The target is an antitoxin SocA-like Panacea domain-containing protein from Gammaproteobacteria.

Target sequence: MKLELIIVYLCKHYPYTNELSNSRLTKLVYLADWFSCLLNGKQMTDIIWVFNHYGPYVNDVLEEVNKSNFLEVQMDFNFYGSPKYIIKLINDKNIFFEEIISQSDKEILGFVISKTKTMHYNSFIDYVYSTYPISSSQRYDNLDLIELAQEYKLNSNYV

Starting binder sequence: MTITLKKGESFELADYEITVLADATVNIGSKNDISYADVKTASGDYHHVKVTKDGVEVYPADPDDDDAPKKVKVKKLN

The two are predicted to dock like this:
């Protein structure tokens, strides 16, 4: 339920809707969980993040989209003409979603959107890989974002 | 292990020779039965080279947004 609300919020408020592939959306949710750990000491979602061959990447977002009555996967094409699969909001009549997301979560999601909306693909990937959980972990680790946020805050206080 | 390579230089990863097609920083590691190399080019491309018993795979940083030609070449050693 909460993950569905977060996805709907991102799909509604991200200004470049044709850029919201499953992969990009998953990384936006990763950033939201990371910032939530930094600010609130807990993830926004219950996702168990993994540093896999595509970076911080899990199937949870796509699985939630497939269960949702408000979201769908649409086919589009990238710059080179190859298929690109985009997550779209198909039913926005339910304004209730925004009323049940906490103000703190909305502020974090708004910051994620604001920070990333002007990033082209290489800059977005650089930004995700520059985050402490990725820069400080080994590929194929599970990412305990709560613990990593505690480490990050301790290291930043001494640098 | 991290190494810096110029365009056209190569390194070994398990039974494979990996040639970078642009100046790059390469981080070589392993976990479980996977030998891997993370290649970051000077222009900002990311490639993950993954070797297992089943062969070699090269992954971009983002499967849905991968529009650039790969900046690595892979050759199996004898």
């Amino acid at each position: 339920m909460k993950l569905e609300l977060i996805i709907v919020y991102l799909c509604k408020h991200y200004p470049y809707t044709n850029e919201l592939s499953n992969s990009r959306l998953t990384k936006l949710v990763y950033l939201a969980d990371w910032f939530s750990c930094l600010l609130n000491g807990k993830q926004m979602t219950d996702i168990i993040w993994v540093f896999n061959h595509y970076g911080p990447y899990v199937n949870d977002v796509l699985e939630e989209v497939n269960k949702s009555n408000f979201l769908e996967v649409q086919m589009d094409f990238n710059f080179y003409g190859s298929p690109k699969y985009i997550i779209k909001l198909i039913n926005d009549k339910n304004i209730f979603f925004e009323e049940i997301i906490s103000q703190s979560d909305k502020e974090i999601l708004g910051f994620v959107i604001s920070k990333t909306k002007t990033m082209h693909y290489n800059s977005f990937i650089d930004y995700v890989y520059s985050t402490y959980p990725i820069s400080s972990s080994q590929r194929y680790d599970n990412l305990d974002l709560i613990e990593l946020a505690q480490e990050y805050k301790l290291n930043s206080n001494y640098v | 292990m991290t190494i810096t390579l110029k365009k056209g230089e190569s390194f070994e990863l398990a039974d494979y020779e990996i040639t970078v097609l642009a100046d790059a920083t390469v981080n070589i590691g392993s976990k479980n039965d996977i030998s891997y190399a993370d290649v970051k080019t000077a222009s900002g491309d990311y490639h993950h080279v993954k070797v297992t018993k089943d062969g070699v795979e090269v992954y971009p940083a983002d499967p849905d947004d991968d529009d650039a030609p790969k900046k690595v070449k892979v050759k199996k050693l004898n």

Every structure and every binding outcome described here was computed from predicted models, and none has been measured in the laboratory.

## Trial 1: I34F

I34 sits on strand 5 of the binder, where its aliphatic side chain rested against the target's Y140. The swap put a larger, aromatic phenylalanine in its place. When I34F was modeled, the complex with the target was destabilized, so the starting design remained the running best. F34 still lay against Y140, and the binder's D62 picked up a salt bridge with the target's K27. Against that, the backbone hydrogen bond from S30 to Q138 disappeared, and K50 no longer touched Y140. The bulkier ring probably cost more in neighboring contacts than it returned at Y140.

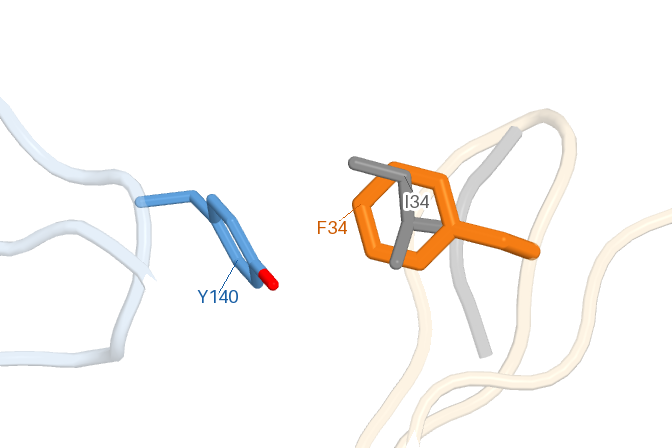
I34F in close-up near the target's Y140, with the old side chain in gray, the new one in orange and the target residue in blue. Each close-up shows one of several predicted models, with close polar atoms joined by dashes; the discussion ignores those that don't recur across predictions.

## Trial 2: D65M

D65 lies in the long loop after strand 7, and its short, acidic side chain sat against the target's Y121. The swap made it methionine, which is longer, uncharged and largely nonpolar. Modeling suggested that, upon D65M, the binder gained affinity for the target, and this design became the running best. M65 reached both Y80 and Y121, while D62 formed a salt bridge with K27. One contact was lost, the hydrogen bond from D67 to N78. A flexible nonpolar side chain is likely a better partner for two tyrosine rings than a small charged one.

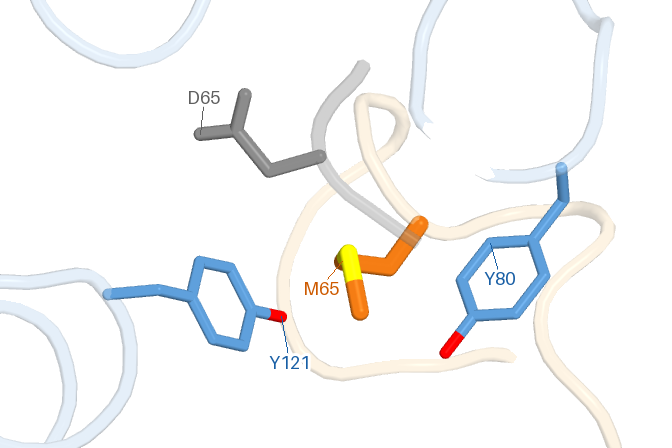
D65M in close-up with the target's Y80 and Y121, the old binder laid onto the new pose.

## Trial 3: P63V

P63, in the same loop, touched S23, Y54 and Y57 of the target. Valine is also nonpolar and of similar size, but it lacks proline's rigid ring. The interaction between the target and the P63V variant was predicted to suffer, and the running best stayed in place. V63 kept its contacts with the two tyrosines but lost S23, and the backbone hydrogen bond from A61 to K27 went as well. Valine leaves the backbone freer than proline does, which may have loosened this stretch of loop.

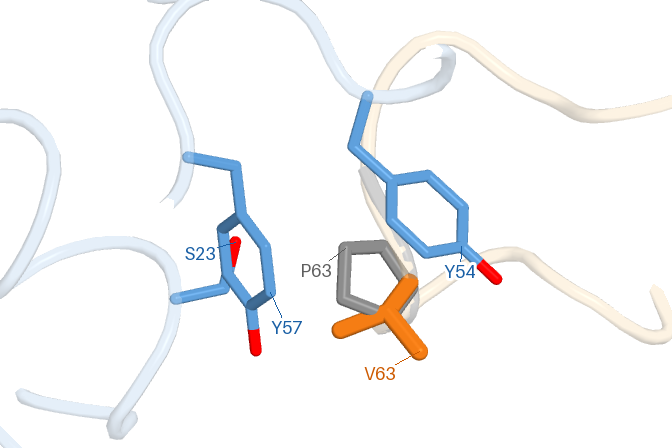
P63V in close-up with the target's S23, Y54 and Y57.

## Trial 4: H48Y

H48, on strand 6, lay against H53, R139 and Y140 of the target and hydrogen-bonded to the last two. Tyrosine kept an aromatic ring at the position but made it larger. Predicted summary for H48Y: a setback, with the running best unchanged. Y48 touched the same three residues yet made neither hydrogen bond. Nearby, S30 lost its backbone hydrogen bond to Q138 and Y36 came away from R139 and Y140, although S43 and A61 gained contacts with N122 and Y129. The lost polar contacts probably mattered more than the extra ring surface.

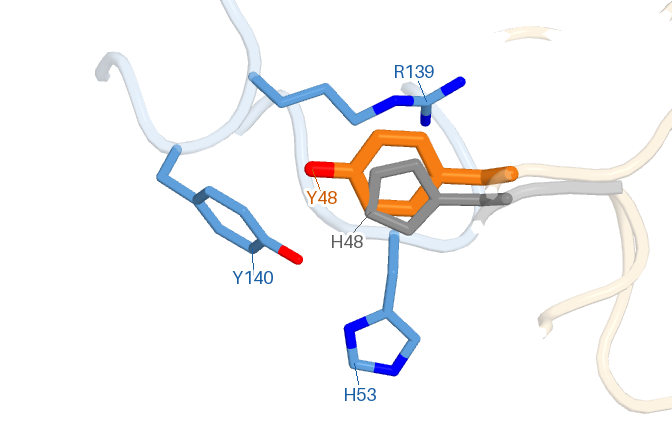
H48Y in close-up with the target's H53, R139 and Y140.

## Trial 5: H48E

The same histidine was next swapped for glutamate, again starting from the running best, in which H48 hydrogen-bonded to both R139 and Y140. Glutamate is acidic, and on charge alone it might seem a natural partner for the target's arginine. The H48E form of the binder was predicted to grip the target less tightly, and it was not carried forward. E48 stayed near all three target residues and kept its hydrogen bond to Y140, but it lost the one to R139 and formed no salt bridge there. Losing that polar contact may explain the result, since A61 actually gained a contact with Y129.

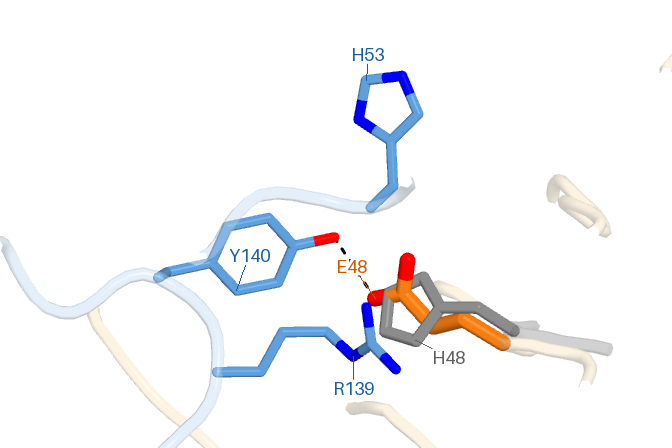
H48E in close-up with the target's H53, R139 and Y140.

## Trial 6: D62P

D62 was a busy loop residue. Its side chain hydrogen-bonded to S23 and formed a salt bridge with K27, its backbone hydrogen-bonded to Y121, and it also lay against Y121. Proline has no charge and no polar group on its side chain. When D62P was modeled, the complex with the target was strongly destabilized, and the running best held. P62 touched S23, Y121 and I125, but all of the polar contacts were gone. P60 let go of Y54, and A61 lost both its backbone hydrogen bond to K27 and its contact with I125. Removing a negative charge that faced a lysine is the likeliest source of the loss.

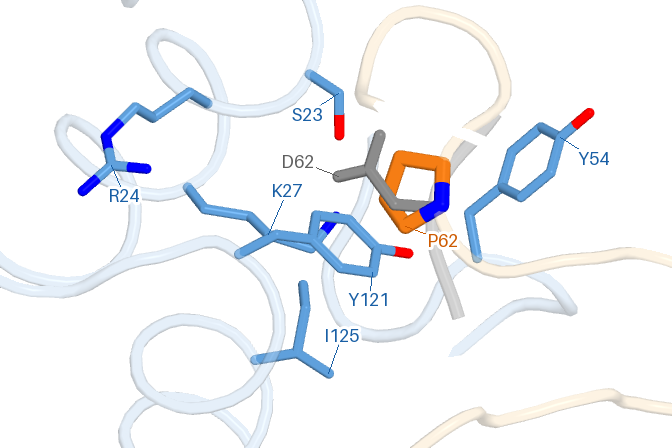
D62P in close-up with the target's S23, R24, K27, Y54, Y121 and I125.

## Trial 7: D66P

D66, a little further along the loop, hydrogen-bonded to the target's Y54 and rested against it. Proline was tried here too. Modeling suggested that, upon D66P, the binder lost affinity for the target, so the running best was kept. P66 no longer met Y54 and only grazed N78. The backbone hydrogen bond from A61 to K27 and the contact between D67 and S82 were also lost. Proline's side chain cannot replace the hydrogen bond that aspartate made, which probably accounts for part of the drop.

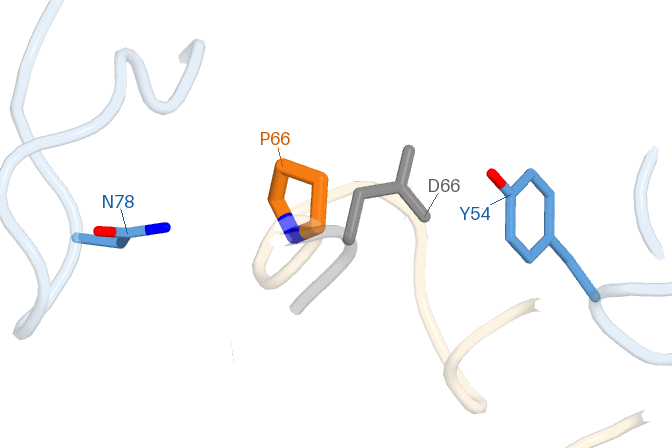
D66P in close-up with the target's Y54 and N78.

## Trial 8: D38L

D38, on strand 5, formed a salt bridge with the target's R139. Leucine is nonpolar and somewhat larger. The interaction between the target and the D38L variant was predicted to suffer badly, and the running best was retained. L38 turned to Y129 and made a nonpolar contact there, leaving R139 without its acidic partner. That contact apparently did not make up for the lost charge pair.

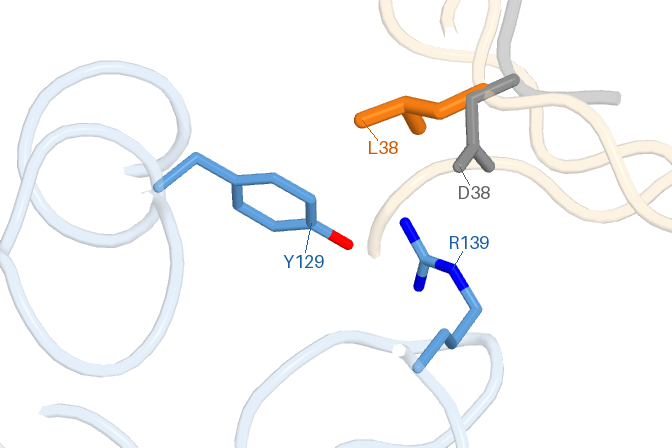
D38L in close-up with the target's Y129 and R139.

## Trial 9: S43A

S43 lies in the loop between strands 5 and 6, at the margin of the interface, with only a faint contact to the target's N122. Alanine removes its hydroxyl group. Predicted summary for S43A: a neutral change, and the swap was not adopted. The backbone of A43 formed a hydrogen bond to N122, but this brought no visible benefit. A side chain that does so little at the interface probably has little to lose.

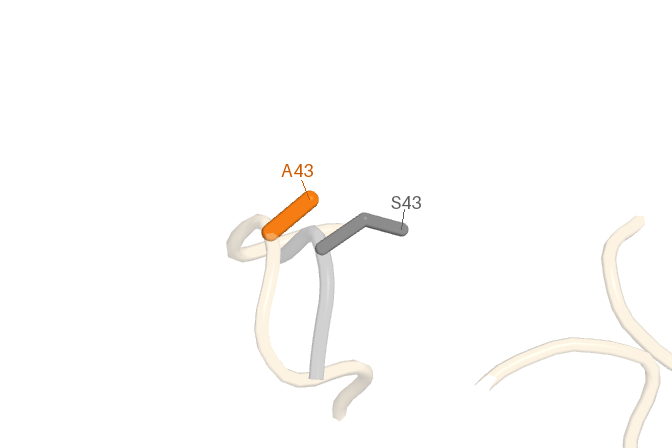
S43A in close-up, with no target residue close enough to be drawn.

## Trial 10: K50E

K50, on strand 6, lay along the target's Y140. The swap to glutamate reversed its charge. The K50E form of the binder was predicted to grip the target less tightly, and the running best stood. E50 hydrogen-bonded to Y140, S43 gained a backbone hydrogen bond to N122, and Y46 moved against D126. Over in the loop, however, D62 lost its salt bridge with K27 and its backbone hydrogen bond to Y121. The new contact at Y140 looks reasonable in itself, so the loss may lie in those changes around D62.

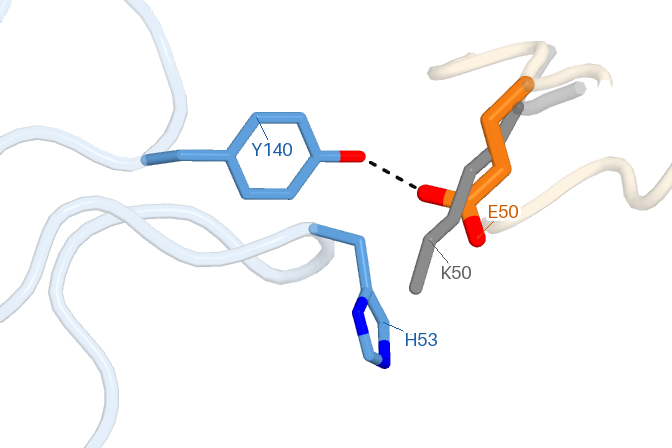
K50E in close-up with the target's H53 and Y140.

## Trial 11: A68E

A68, near the end of the binder's long loop, made a small contact with the target's Y80. Glutamate is longer and negatively charged. When A68E was modeled, the complex with the target was stabilized, and the design became the new running best, now carrying D65M/A68E. E68 still lay against Y80, and the backbone of D66 gained a hydrogen bond to N78. In exchange, A61 lost its backbone hydrogen bond to K27 and D67 its contact with S82. These mixed changes don't clearly explain the gain.

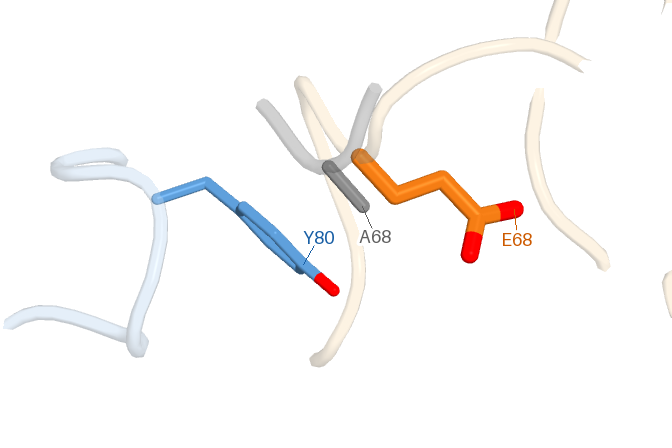
A68E in close-up with the target's Y80.

## Trial 12: A61L

A61, at the start of the loop, touched the target's I125. Leucine offers more nonpolar surface at the same place. Modeling suggested that, upon A61L, the binder lost affinity for the target, and the running best did not change. L61 reached both I125 and Y129, but Y46 gave up Y129, D62 lost its backbone hydrogen bond to Y121, and D64 lost its hydrogen bond to S23. The larger side chain seems to have gained its contact at its neighbors' expense.

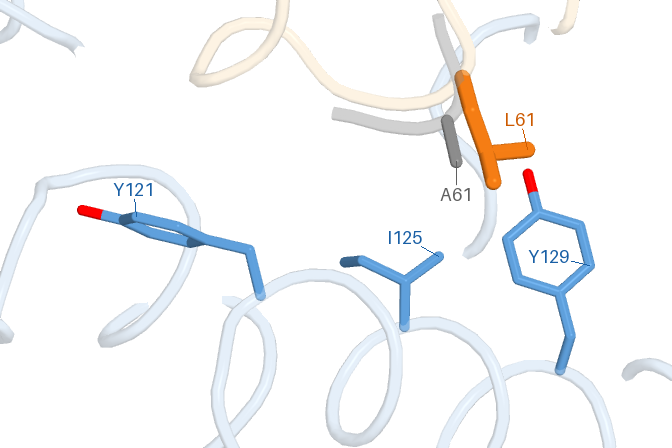
A61L in close-up with the target's Y121, I125 and Y129.

## Trial 13: V39I

V39, on strand 5, had no steady contact with the target. Isoleucine is a close relative, slightly larger and equally nonpolar. The interaction between the target and the V39I variant was predicted to be essentially unaffected, and the running best was kept. I39 made no steady contact either, which fits a conservative swap away from the interface.

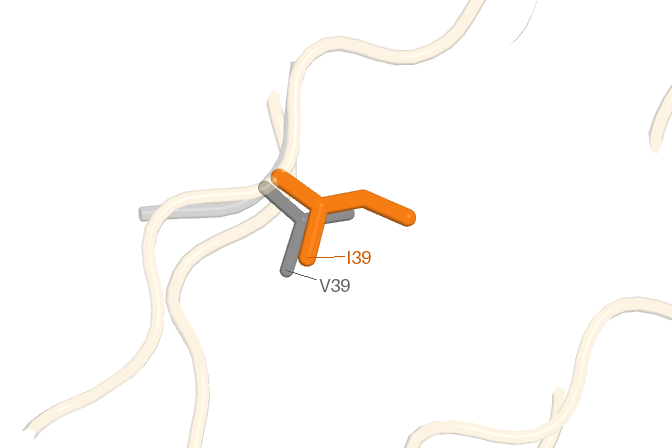
V39I in close-up, with no target residue close enough to be drawn.

## Trial 14: Y46R

Y46, on strand 6, lay against Y129 and R139 in the running best and hydrogen-bonded to R139. Arginine replaced the aromatic ring with a long, positively charged side chain. Predicted summary for Y46R: an improvement, making D65M/A68E/Y46R the running best. R46 formed a salt bridge with D126 and stayed against Y129, though A61 lost its contact with I125. Pairing opposite charges at D126 is the probable reason, and it also removed the need to share R139 with other binder residues.

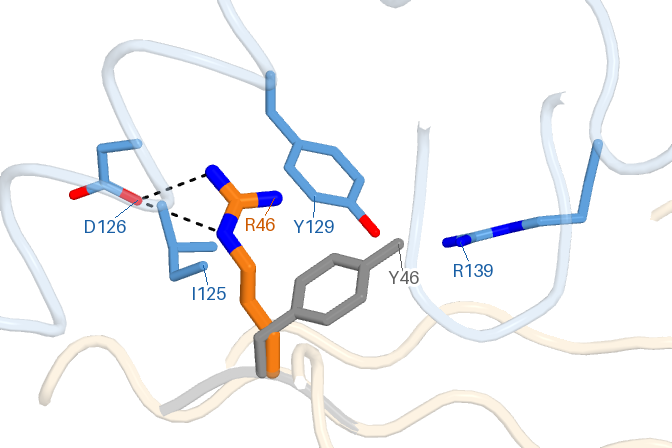
Y46R in close-up with the target's I125, D126, Y129 and R139.

## Trial 15: D38R

D38 was tested again, still holding its salt bridge with R139, this time with an arginine that reversed its charge. The D38R form of the binder was predicted to grip the target far less tightly, and it was set aside. R38 rested against Y129 and placed a like charge close to R139. R46 lost Y129, P60 lost Y54, and the backbone of D62 lost its hydrogen bond to Y121. Replacing an attraction with a repulsion is the likely cause.

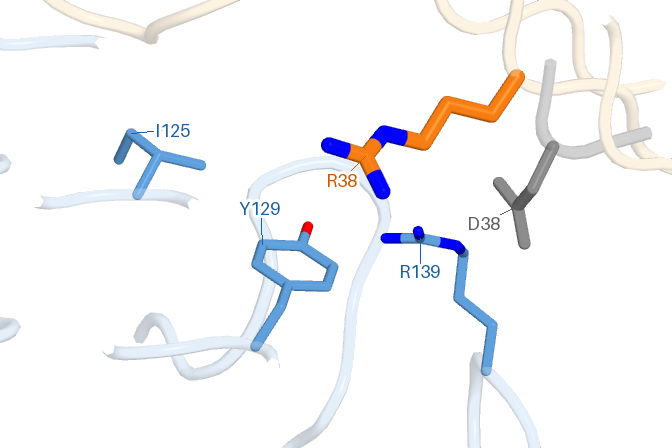
D38R in close-up with the target's I125, Y129 and R139.

## Trial 16: K31R

K31, on strand 4, touched Q138 and Y140 and formed a salt bridge with the target's D141. Arginine keeps the positive charge on a bulkier head group. When K31R was modeled, the complex with the target was destabilized, and the running best remained as it was. R31 kept D141 and Y140 but lost Q138, while D67 gained a contact with S82. With the charge pair intact, the missing Q138 contact is only a tentative explanation.

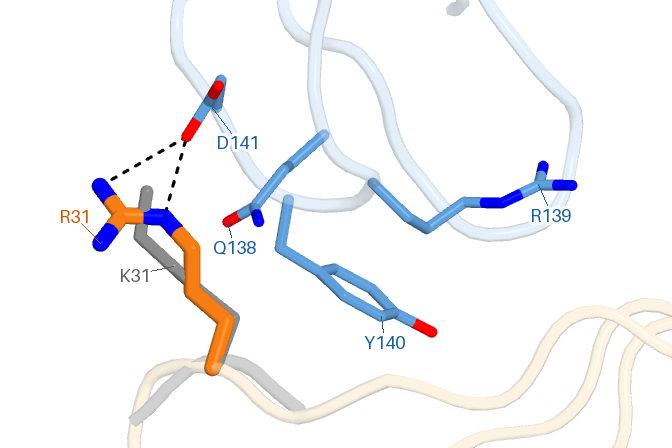
K31R in close-up with the target's Q138, R139, Y140 and D141.

## The final design

The overall best is the design carrying D65M/A68E/Y46R, predicted to bind far better than the starting binder.

Final binder sequence: MTITLKKGESFELADYEITVLADATVNIGSKNDISYADVKTASGDRHHVKVTKDGVEVYPADPDMDDEPKKVKVKKLN

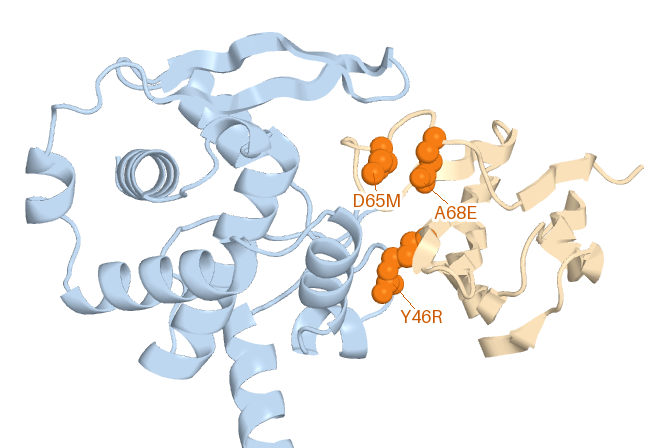
The whole final complex, with the target in pale blue, the binder in pale orange and the side chains that differ from the start as orange spheres.

## What this target wants from a binder

The predictions favor a binder that meets the target with two surfaces: its strands, against the stretch from Q138 to D141 and the helix residues D126 and Y129, and its long loop, against S23, K27, Y54, Y80 and Y121.

On the strands, charge matters most. Position 38 should be acidic to pair with R139, since both leucine and arginine were predicted to be far worse. Position 46 favors arginine, facing D126, over tyrosine. At position 31 lysine was preferred to arginine, so the right charge alone is not enough. Histidine at 48 did better than either tyrosine or glutamate, probably because it hydrogen-bonds to both R139 and Y140. Isoleucine at 34 and lysine at 50 were each favored over the one alternative tried.

In the loop, position 62 calls for aspartate, facing S23 and K27, and position 66 for aspartate, facing Y54. Proline is best avoided at both, yet at 63 it was preferred to valine. Methionine at 65 suits the tyrosines Y80 and Y121. Glutamate at 68 also helped, for reasons the contacts leave open. Position 61 should stay small.

Positions 39 and 43 tolerated the conservative swaps tried and offer little to gain. Y36, Y59, P60 and D64 also touch the target in the final model, but they were never varied, so their importance remains untested.